Nanobody mutations against a ribonuclease P protein

The target was the protein component of ribonuclease P from Bacillota: MQFKNGIGLKKNQDFKNVYSKGKSHANRLLVIYVLKNKLATNRVGFSVSKKVGNSVVRNRVRRLMRESFRLNCCNICSGYDIIFISRVAAKDADYASIEKAMKSLFKKAAIEIGRSKSDAKPSKQAAH

The starting binder was a nanobody, numbered here sequentially rather than by an antibody scheme: EVQLLESGGGLVQPGGSLRLSCAASGFDIDDHAMSWVRQAPGKGPEWVSGIIAGIDVAYYADSVKGRFTISRDNSKNTLYLQMNSLRAEDTAVYYCARHKSFSPHGPIDYRGQGTLVTVSS

Computed backbone of the complex, before any changes:
């Protein structure tokens, strides 16, 4: 919920900017798009391909991605607009598989906090 | 074998409409970013529109924005370009293109033979 605190990825144009200007990385289950923003916080969006299934299946996959990000977002750097898209293979994935795939994409996109230091963030309570 | 087959071109009056189709085979059209690229006589290729892999997010060149609509029908493995309010400047051979990446801003790895659109009174 904190990553939605009034600074979430809301506008259609912001999504389109991330898709067009951002860098993408993929594995079997997920695609990540990452674009550096000018904010103190991250903004995140989740999309599920229609080929994943009906609305019930797509909502389940979306919930797994959202929960995985919520539980792991403290391990990534601030200042990025991030979009995850589920691929068809995510249709039957469990939480553990989605989490492993998402963490792998954090590494591929080079947005993980190193040894827990934030050299460019002298104060994490930059009030947001 | 990857194949892209464009159709739907023809002669149309200024202000008219056409819908181009691109039937894809040898791959799932939803797994790649796809584009339309056009080439007017004596000119270099011009990117017209693109759609990202997996979802229906589309981009347009300024010259066609508001008049053209790109879309995809996964059940028919077909890409479309709806062209409205056509102008003489839209006269070109239109090519369907597949991108390597998930964004239509990366390199093209396959292109069809094209379909001719002529806008003339």
């Amino acid at each position: 919920m904190q990553f939605k605190n009034g600074i979430g990825l809301k506008k259609n144009q912001d999504f389109k900017n991330v898709y067009s200007k951002g860098k993408s990385h993929a594995n079997r289950l997920l695609v990540i798009y990452v674009l550096k923003n000018k904010l103190a916080t991250n903004r995140v969006g989740f999309s599920v391909s229609k080929k994943v299934g009906n609305s019930v299946v797509r909502n389940r996959v979306r919930r797994l991605m959202r929960e995985s990000f919520r539980l792991n977002c403290c391990n990534i750097c601030s200042g990025y607009d991030i979009i995850f898209i589920s691929r068809v293979a995510a249709k039957d994935a469990d939480y553990a598989s989605i989490e492993k795939a998402m963490k792998s994409l954090f590494k591929k996109a080079a947005i993980e906090i190193g040894r827990s230091k934030s050299d460019a963030k002298p104060s994490k309570q930059a009030a947001h | 074998e990857v194949q892209l087959l464009e159709s739907g071109g023809g002669l149309v009056q200024p202000g008219g409409s056409l819908r181009l189709s691109c039937a894809a085979s040898g791959f799932d059209i939803d797994d790649h970013a796809m584009s339309w690229v056009r080439q007017a006589p004596g000119k270099g290729p011009e990117w017209v529109s693109g759609i990202i892999a997996g979802i229906d997010v589309a981009y347009y060149a300024d010259s066609v924005k508001g008049r053209f609509t790109i879309s995809r029908d996964n059940s028919k493995n077909t890409l479309y370009l709806q062209m409205n309010s056509l102008r003489a400047e839209d006269t070109a051979v239109y090519y369907c293109a597949r991108h390597k990446s998930f964004s239509p801003h990366g390199p093209i790895d396959y292109r069809g033979q094209g379909t001719l659109v002529t806008v003339s009174s």

The site spanned a target helix carrying K16, Y19 and S20, a strand surface including A26, V31, Y33, S47 and I85, and a polar, basic rim of S49, K50, K51 and R87. The binder's CDR1 met the rim, while CDR2 and CDR3 covered the helix and strands. All structures and outcomes below were computed from predicted interfaces, not measured.

The first candidate carried D56→E and H105→F. Binder D56 had grazed target K50, and H105 had rested on target S20. Predicted affinity was essentially unchanged, so the starting design remained the incumbent. E56 held no steady contact, while F105 reached target K16, Y19 and S20. Binder V57 and A58 lost contact with target K16, possibly offsetting that broader packing.

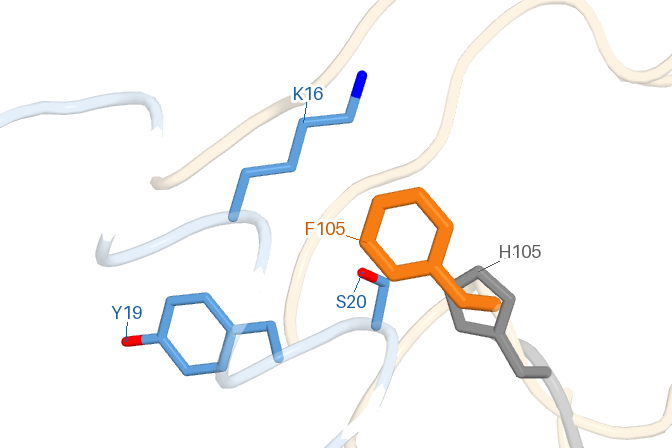
H105→F beside target K16, Y19 and S20, with the old side chain gray, the new one orange and target residues blue. Here and below, any dashes link polar atoms that lie close in one sampled model; the discussion ignores those that don't recur across predictions.

Next came I52→T and Y59→S. I52 had packed against target Y19, while Y59 had lain against target K16 and S20, hydrogen-bonding to their backbones. Predicted affinity fell sharply. The binder could not be placed reliably, perhaps because the small polar replacements covered too little of the helix.

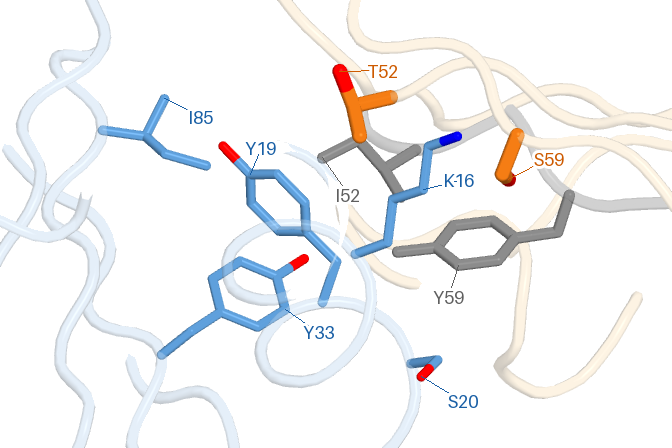
Y59→S and I52→T near target K16, Y19 and S20.

I52→W and V57→M enlarged two residues that had touched target Y19, with V57 also meeting target K16. This candidate was expected to be a much weaker binder. No dependable pose emerged, and crowding against the helix was one plausible cause.

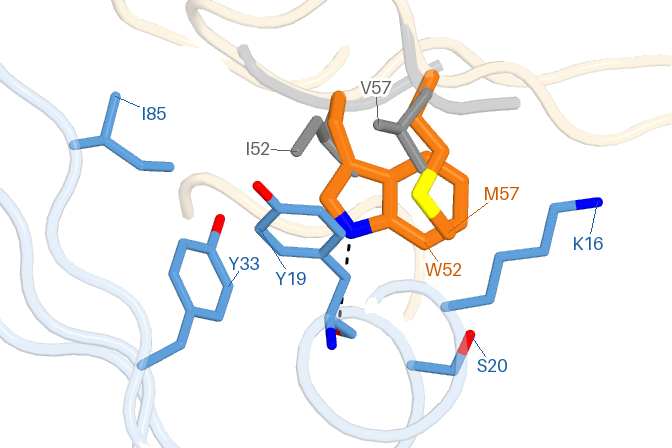
V57→M and I52→W with target K16, Y19 and Y33.

I52→W was then paired with Y59→L, changing the contacts to target Y19 and to target K16 and S20, respectively. The result was a far poorer predicted binder. Its placement was uncertain, though leucine could not have supplied tyrosine's side-chain hydrogen bonds.

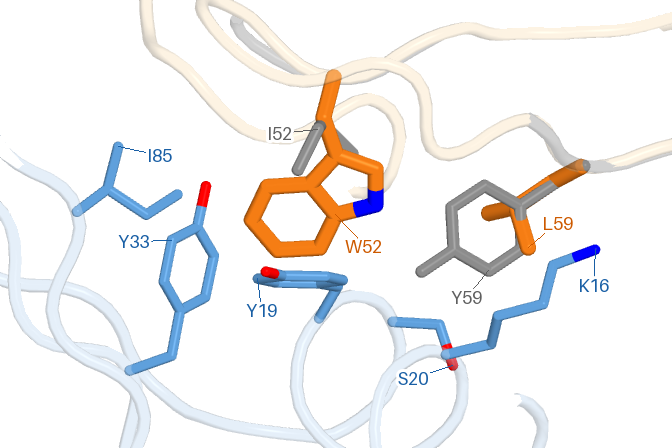
I52→W and Y59→L, overlaid on the incumbent's pose, near target K16, Y19 and S20.

Another candidate combined D30→W, I52→M, G54→R and Y59→E. D30 and the G54 backbone had hydrogen-bonded to target S49, D30 had also touched target K51, and I52 and Y59 had met the helix. By the model, it was far less likely to bind. Without a trustworthy pose, the loss could not be traced to any one mutation.

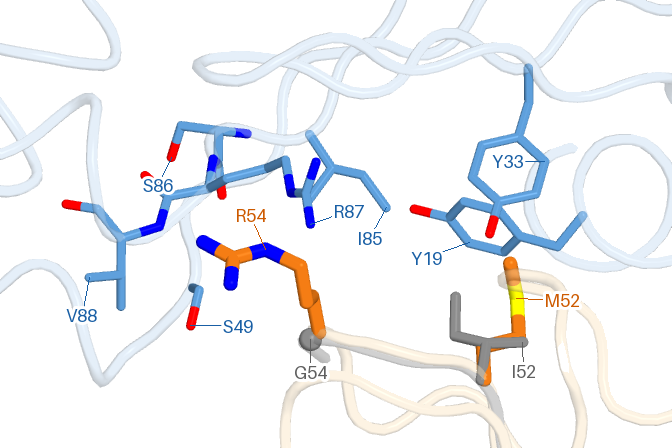
G54→R and I52→M, overlaid on the incumbent's pose, near target Y19, S49 and R87.

D28→E, D30→S, D56→E and Y59→T came together. D28 had formed a salt bridge with target K51, the other aspartates had met the same rim, and Y59 had held the helix. Predicted affinity dropped steeply, leaving no clear binding geometry. Threonine may have been too short to replace tyrosine, although the rim mutations could also have mattered.

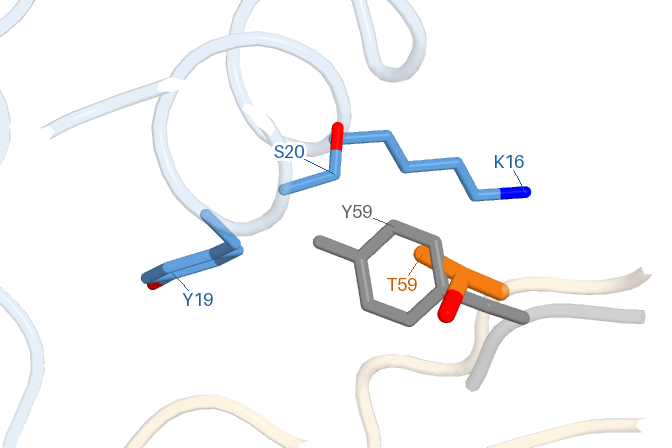
Y59→T beside target K16, Y19 and S20.

D28→Q and Y59→N put amides in place of the acid paired with target K51 and the ring lying on target K16 and S20. A much weaker binder was expected. The complex was again poorly defined, and the recurring loss of Y59 suggested that it anchored the binder.

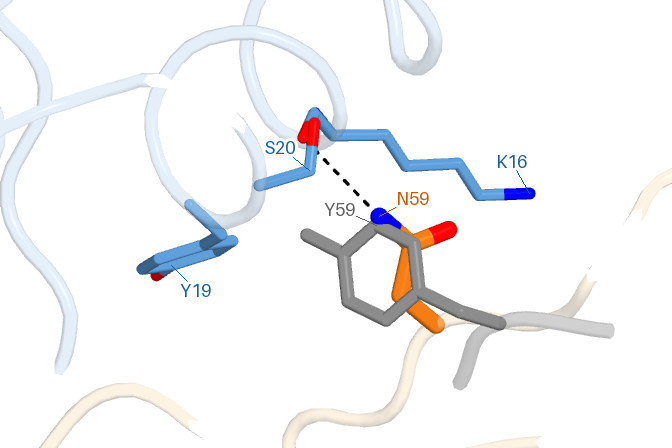
Y59→N beside target K16, Y19 and S20.

Y59→A and H105→N altered two residues that had shared target S20, with Y59 also holding target K16. Predicted affinity fell, though less severely than with the earlier Y59 replacements. There was no reliable structure to explain the milder loss.

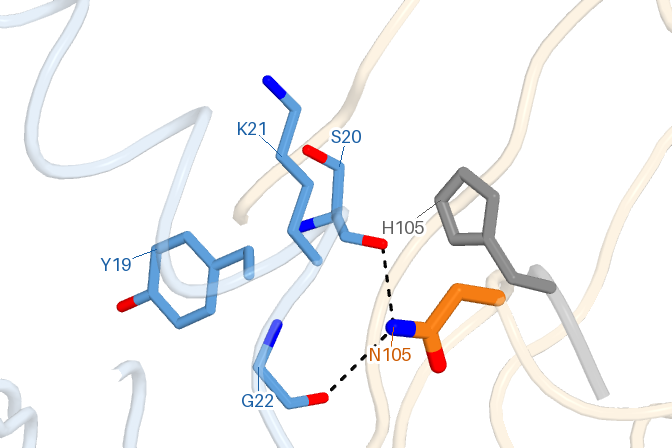
H105→N near target Y19, S20, K21 and G22.

The next set was I55→L, V57→W, F102→Q and S103→H. I55 had touched target Y19, S47 and I85, and V57 and S103 had met the helix. F102 had packed against target A26, V31 and R87, with a backbone hydrogen bond to target Y33. This was a far poorer predicted binder. It found no convincing pose, possibly in part because polar glutamine suited the hydrophobic strand patch badly.

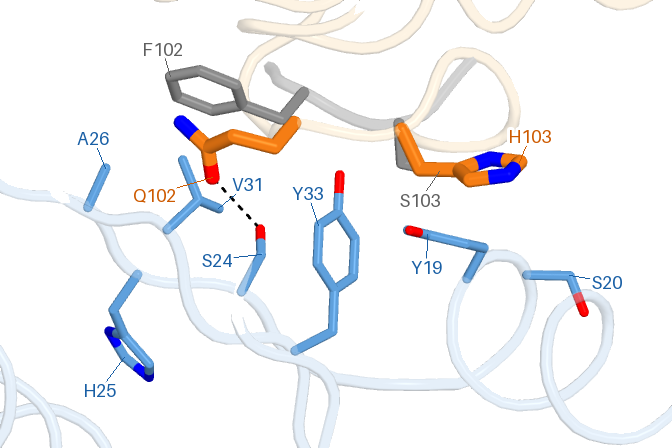
F102→Q and S103→H with target Y19, A26, V31 and Y33.

I52→L, G54→F, D56→E and I108→F followed. I52 had touched target Y19, G54 had offered only a backbone hydrogen bond to target S49, D56 had brushed target K50, and I108 had lacked a steady partner. Predicted affinity rose greatly, and this candidate became the incumbent. F54 kept the backbone bond and added packing against target V31 and R87, L52 stayed on target Y19, and E56 and F108 made no lasting contact. The new ring probably helped by covering a surface that glycine had left bare, but its effect was not isolated.

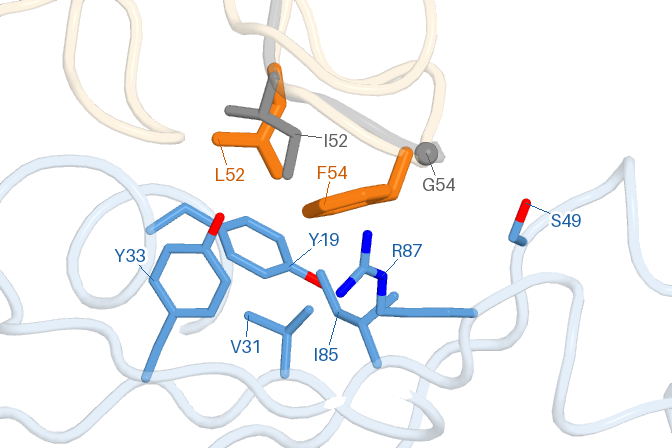
G54→F and I52→L with target Y19, V31, S49 and R87.

On that background came S101→G and H105→F. S101 had made no steady contact, and H105 had leaned on target S20. The candidate was expected to be a stronger binder, and both mutations were carried forward. G101 gained no partner and F105 still met target S20, so the contacts did not explain the gain. Glycine may have eased the loop's shape, since H105→F had earlier given no net benefit alongside D56→E.

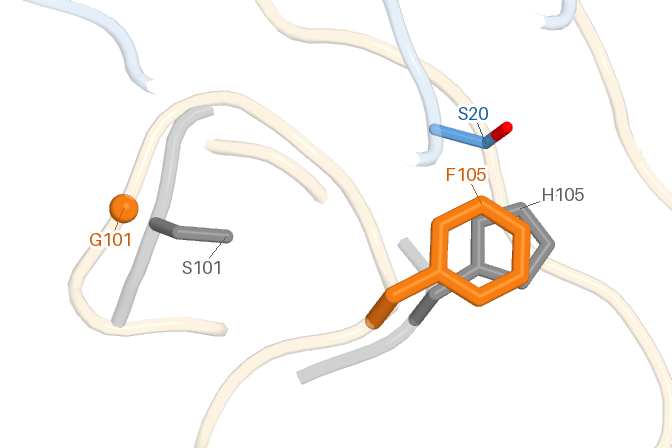
H105→F and S101→G with target S20.

F54→W and F105→L enlarged the ring on target V31 and R87 and removed the one on target S20. By the model, binding became less likely. W54 additionally reached target I85 and L105 stayed on target S20, but binder F102 traded target V31 for S24 and Y33. Tryptophan may have crowded F102, or leucine may have covered the helix less well.

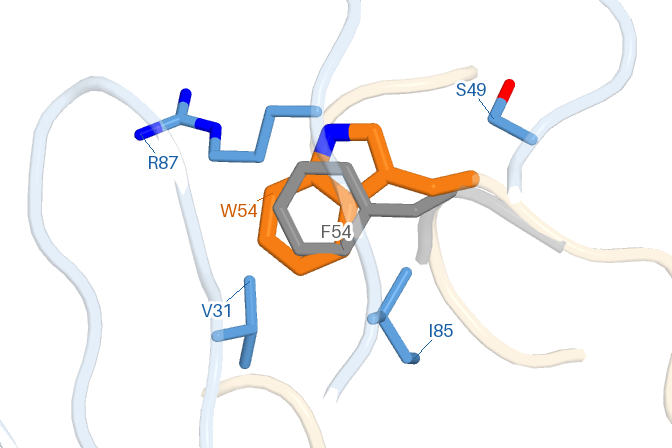
F54→W among target V31, S49, I85 and R87.

D28→K reversed the charge that had paired with target K51, while H32→Y changed a residue without a steady contact. This was a better predicted binder and became the incumbent. Neither new residue held the target, but the F54 backbone now hydrogen-bonded to target K51, with which binder D30 and E56 formed salt bridges in this design. An indirect adjustment of the loops may have outweighed the lost D28 bridge.

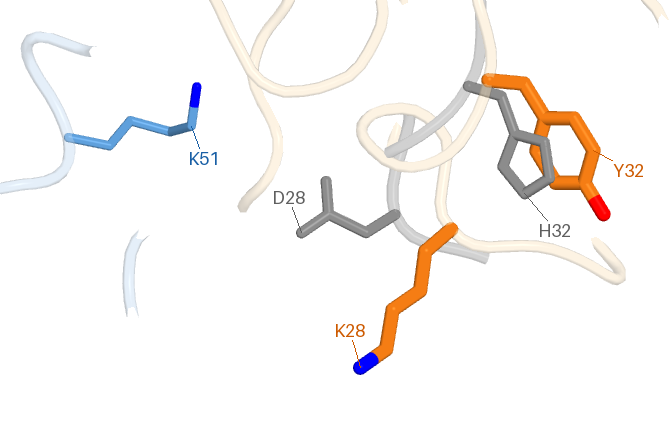
H32→Y and D28→K with target K51.

D30→Y and F54→W then replaced an acid bridging to target K51 and the ring on target V31 and R87. Predicted affinity fell. Y30 hydrogen-bonded to target S49 and touched K51 without charge pairing. W54 spread to target A26 and A126 but lost the backbone bond to K51. The extra packing apparently did not repay the looser hold on that lysine.

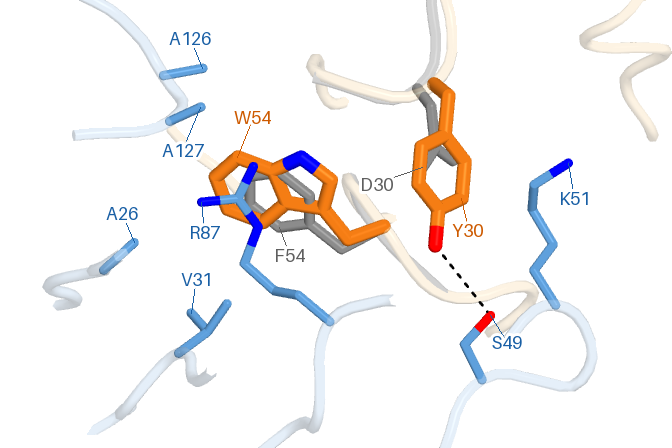
F54→W and D30→Y with target A26, V31, S49, K51 and R87.

I55→V and F105→R were tried together. In the incumbent, I55 had lain against target S47, V48, S49 and I85, and F105 against target K16, Y19 and S20. The candidate was expected to be a much weaker binder. The pose shifted: V55 kept only target I85, R105 held only target S20, and binder F54 and E56 lost their rim hydrogen bonds. Both the shorter side chain and a positive charge near target K16 could have contributed.

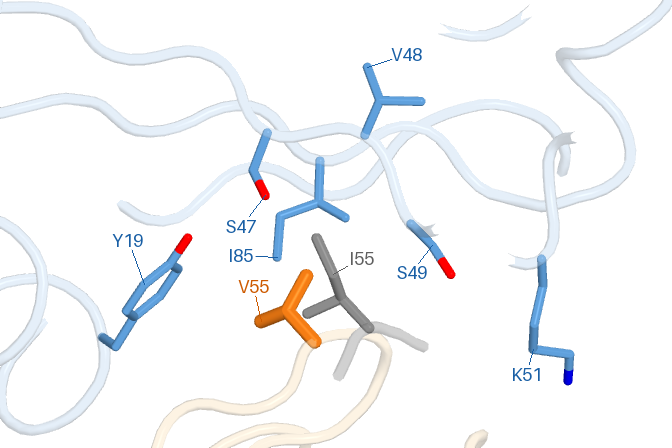
I55→V with target S47, V48, S49 and I85.

F105→R was also combined with E56→D. F105 had covered the helix, while E56 had hydrogen-bonded to target S49 and the K50 backbone and paired with target K51. Predicted affinity fell a long way. D56 made no steady contact, suggesting that aspartate was too short for the rim, and R105 again met only target S20.

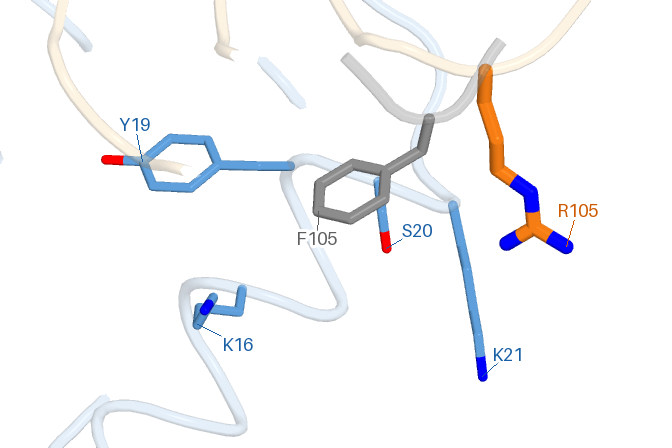
F105→R near target K16, Y19, S20 and K21.

The best design carried D28→K, H32→Y, I52→L, G54→F, D56→E, S101→G, H105→F and I108→F. It was a far better predicted binder than the start, with a confidently modelled interface.

Its sequence was: EVQLLESGGGLVQPGGSLRLSCAASGFKIDDYAMSWVRQAPGKGPEWVSGILAFIEVAYYADSVKGRFTISRDNSKNTLYLQMNSLRAEDTAVYYCARHKGFSPFGPFDYRGQGTLVTVSS

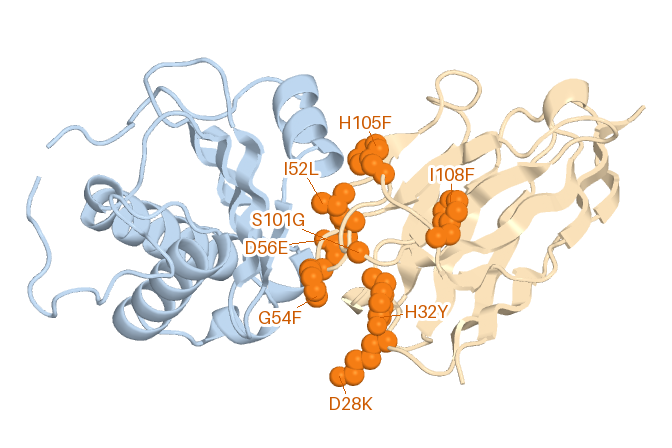
The whole final complex, with the target pale blue, the binder pale orange and side chains that differ from the start as orange spheres.

Overall, the predictions favored hydrophobic cover on the target's helix and strands, with acids facing its K51. On the helix, that meant leucine at binder position 52, tyrosine at 59, phenylalanine at 105 and a hydrogen-bonding serine at 103. On the strands, it meant phenylalanine at 54 and 102 and isoleucine at 55. At the rim, it meant aspartate at 30 and the longer glutamate at 56, while the acid at 28 was dispensable.

The predictions disfavored every candidate that replaced binder Y59, put tryptophan at 52 or 54, altered I55 or placed arginine at 105. Because mutations always came in groups, these were patterns rather than isolated effects. They pointed to side chains that fit without disturbing their neighbors, since touching more of the target did not by itself raise predicted affinity.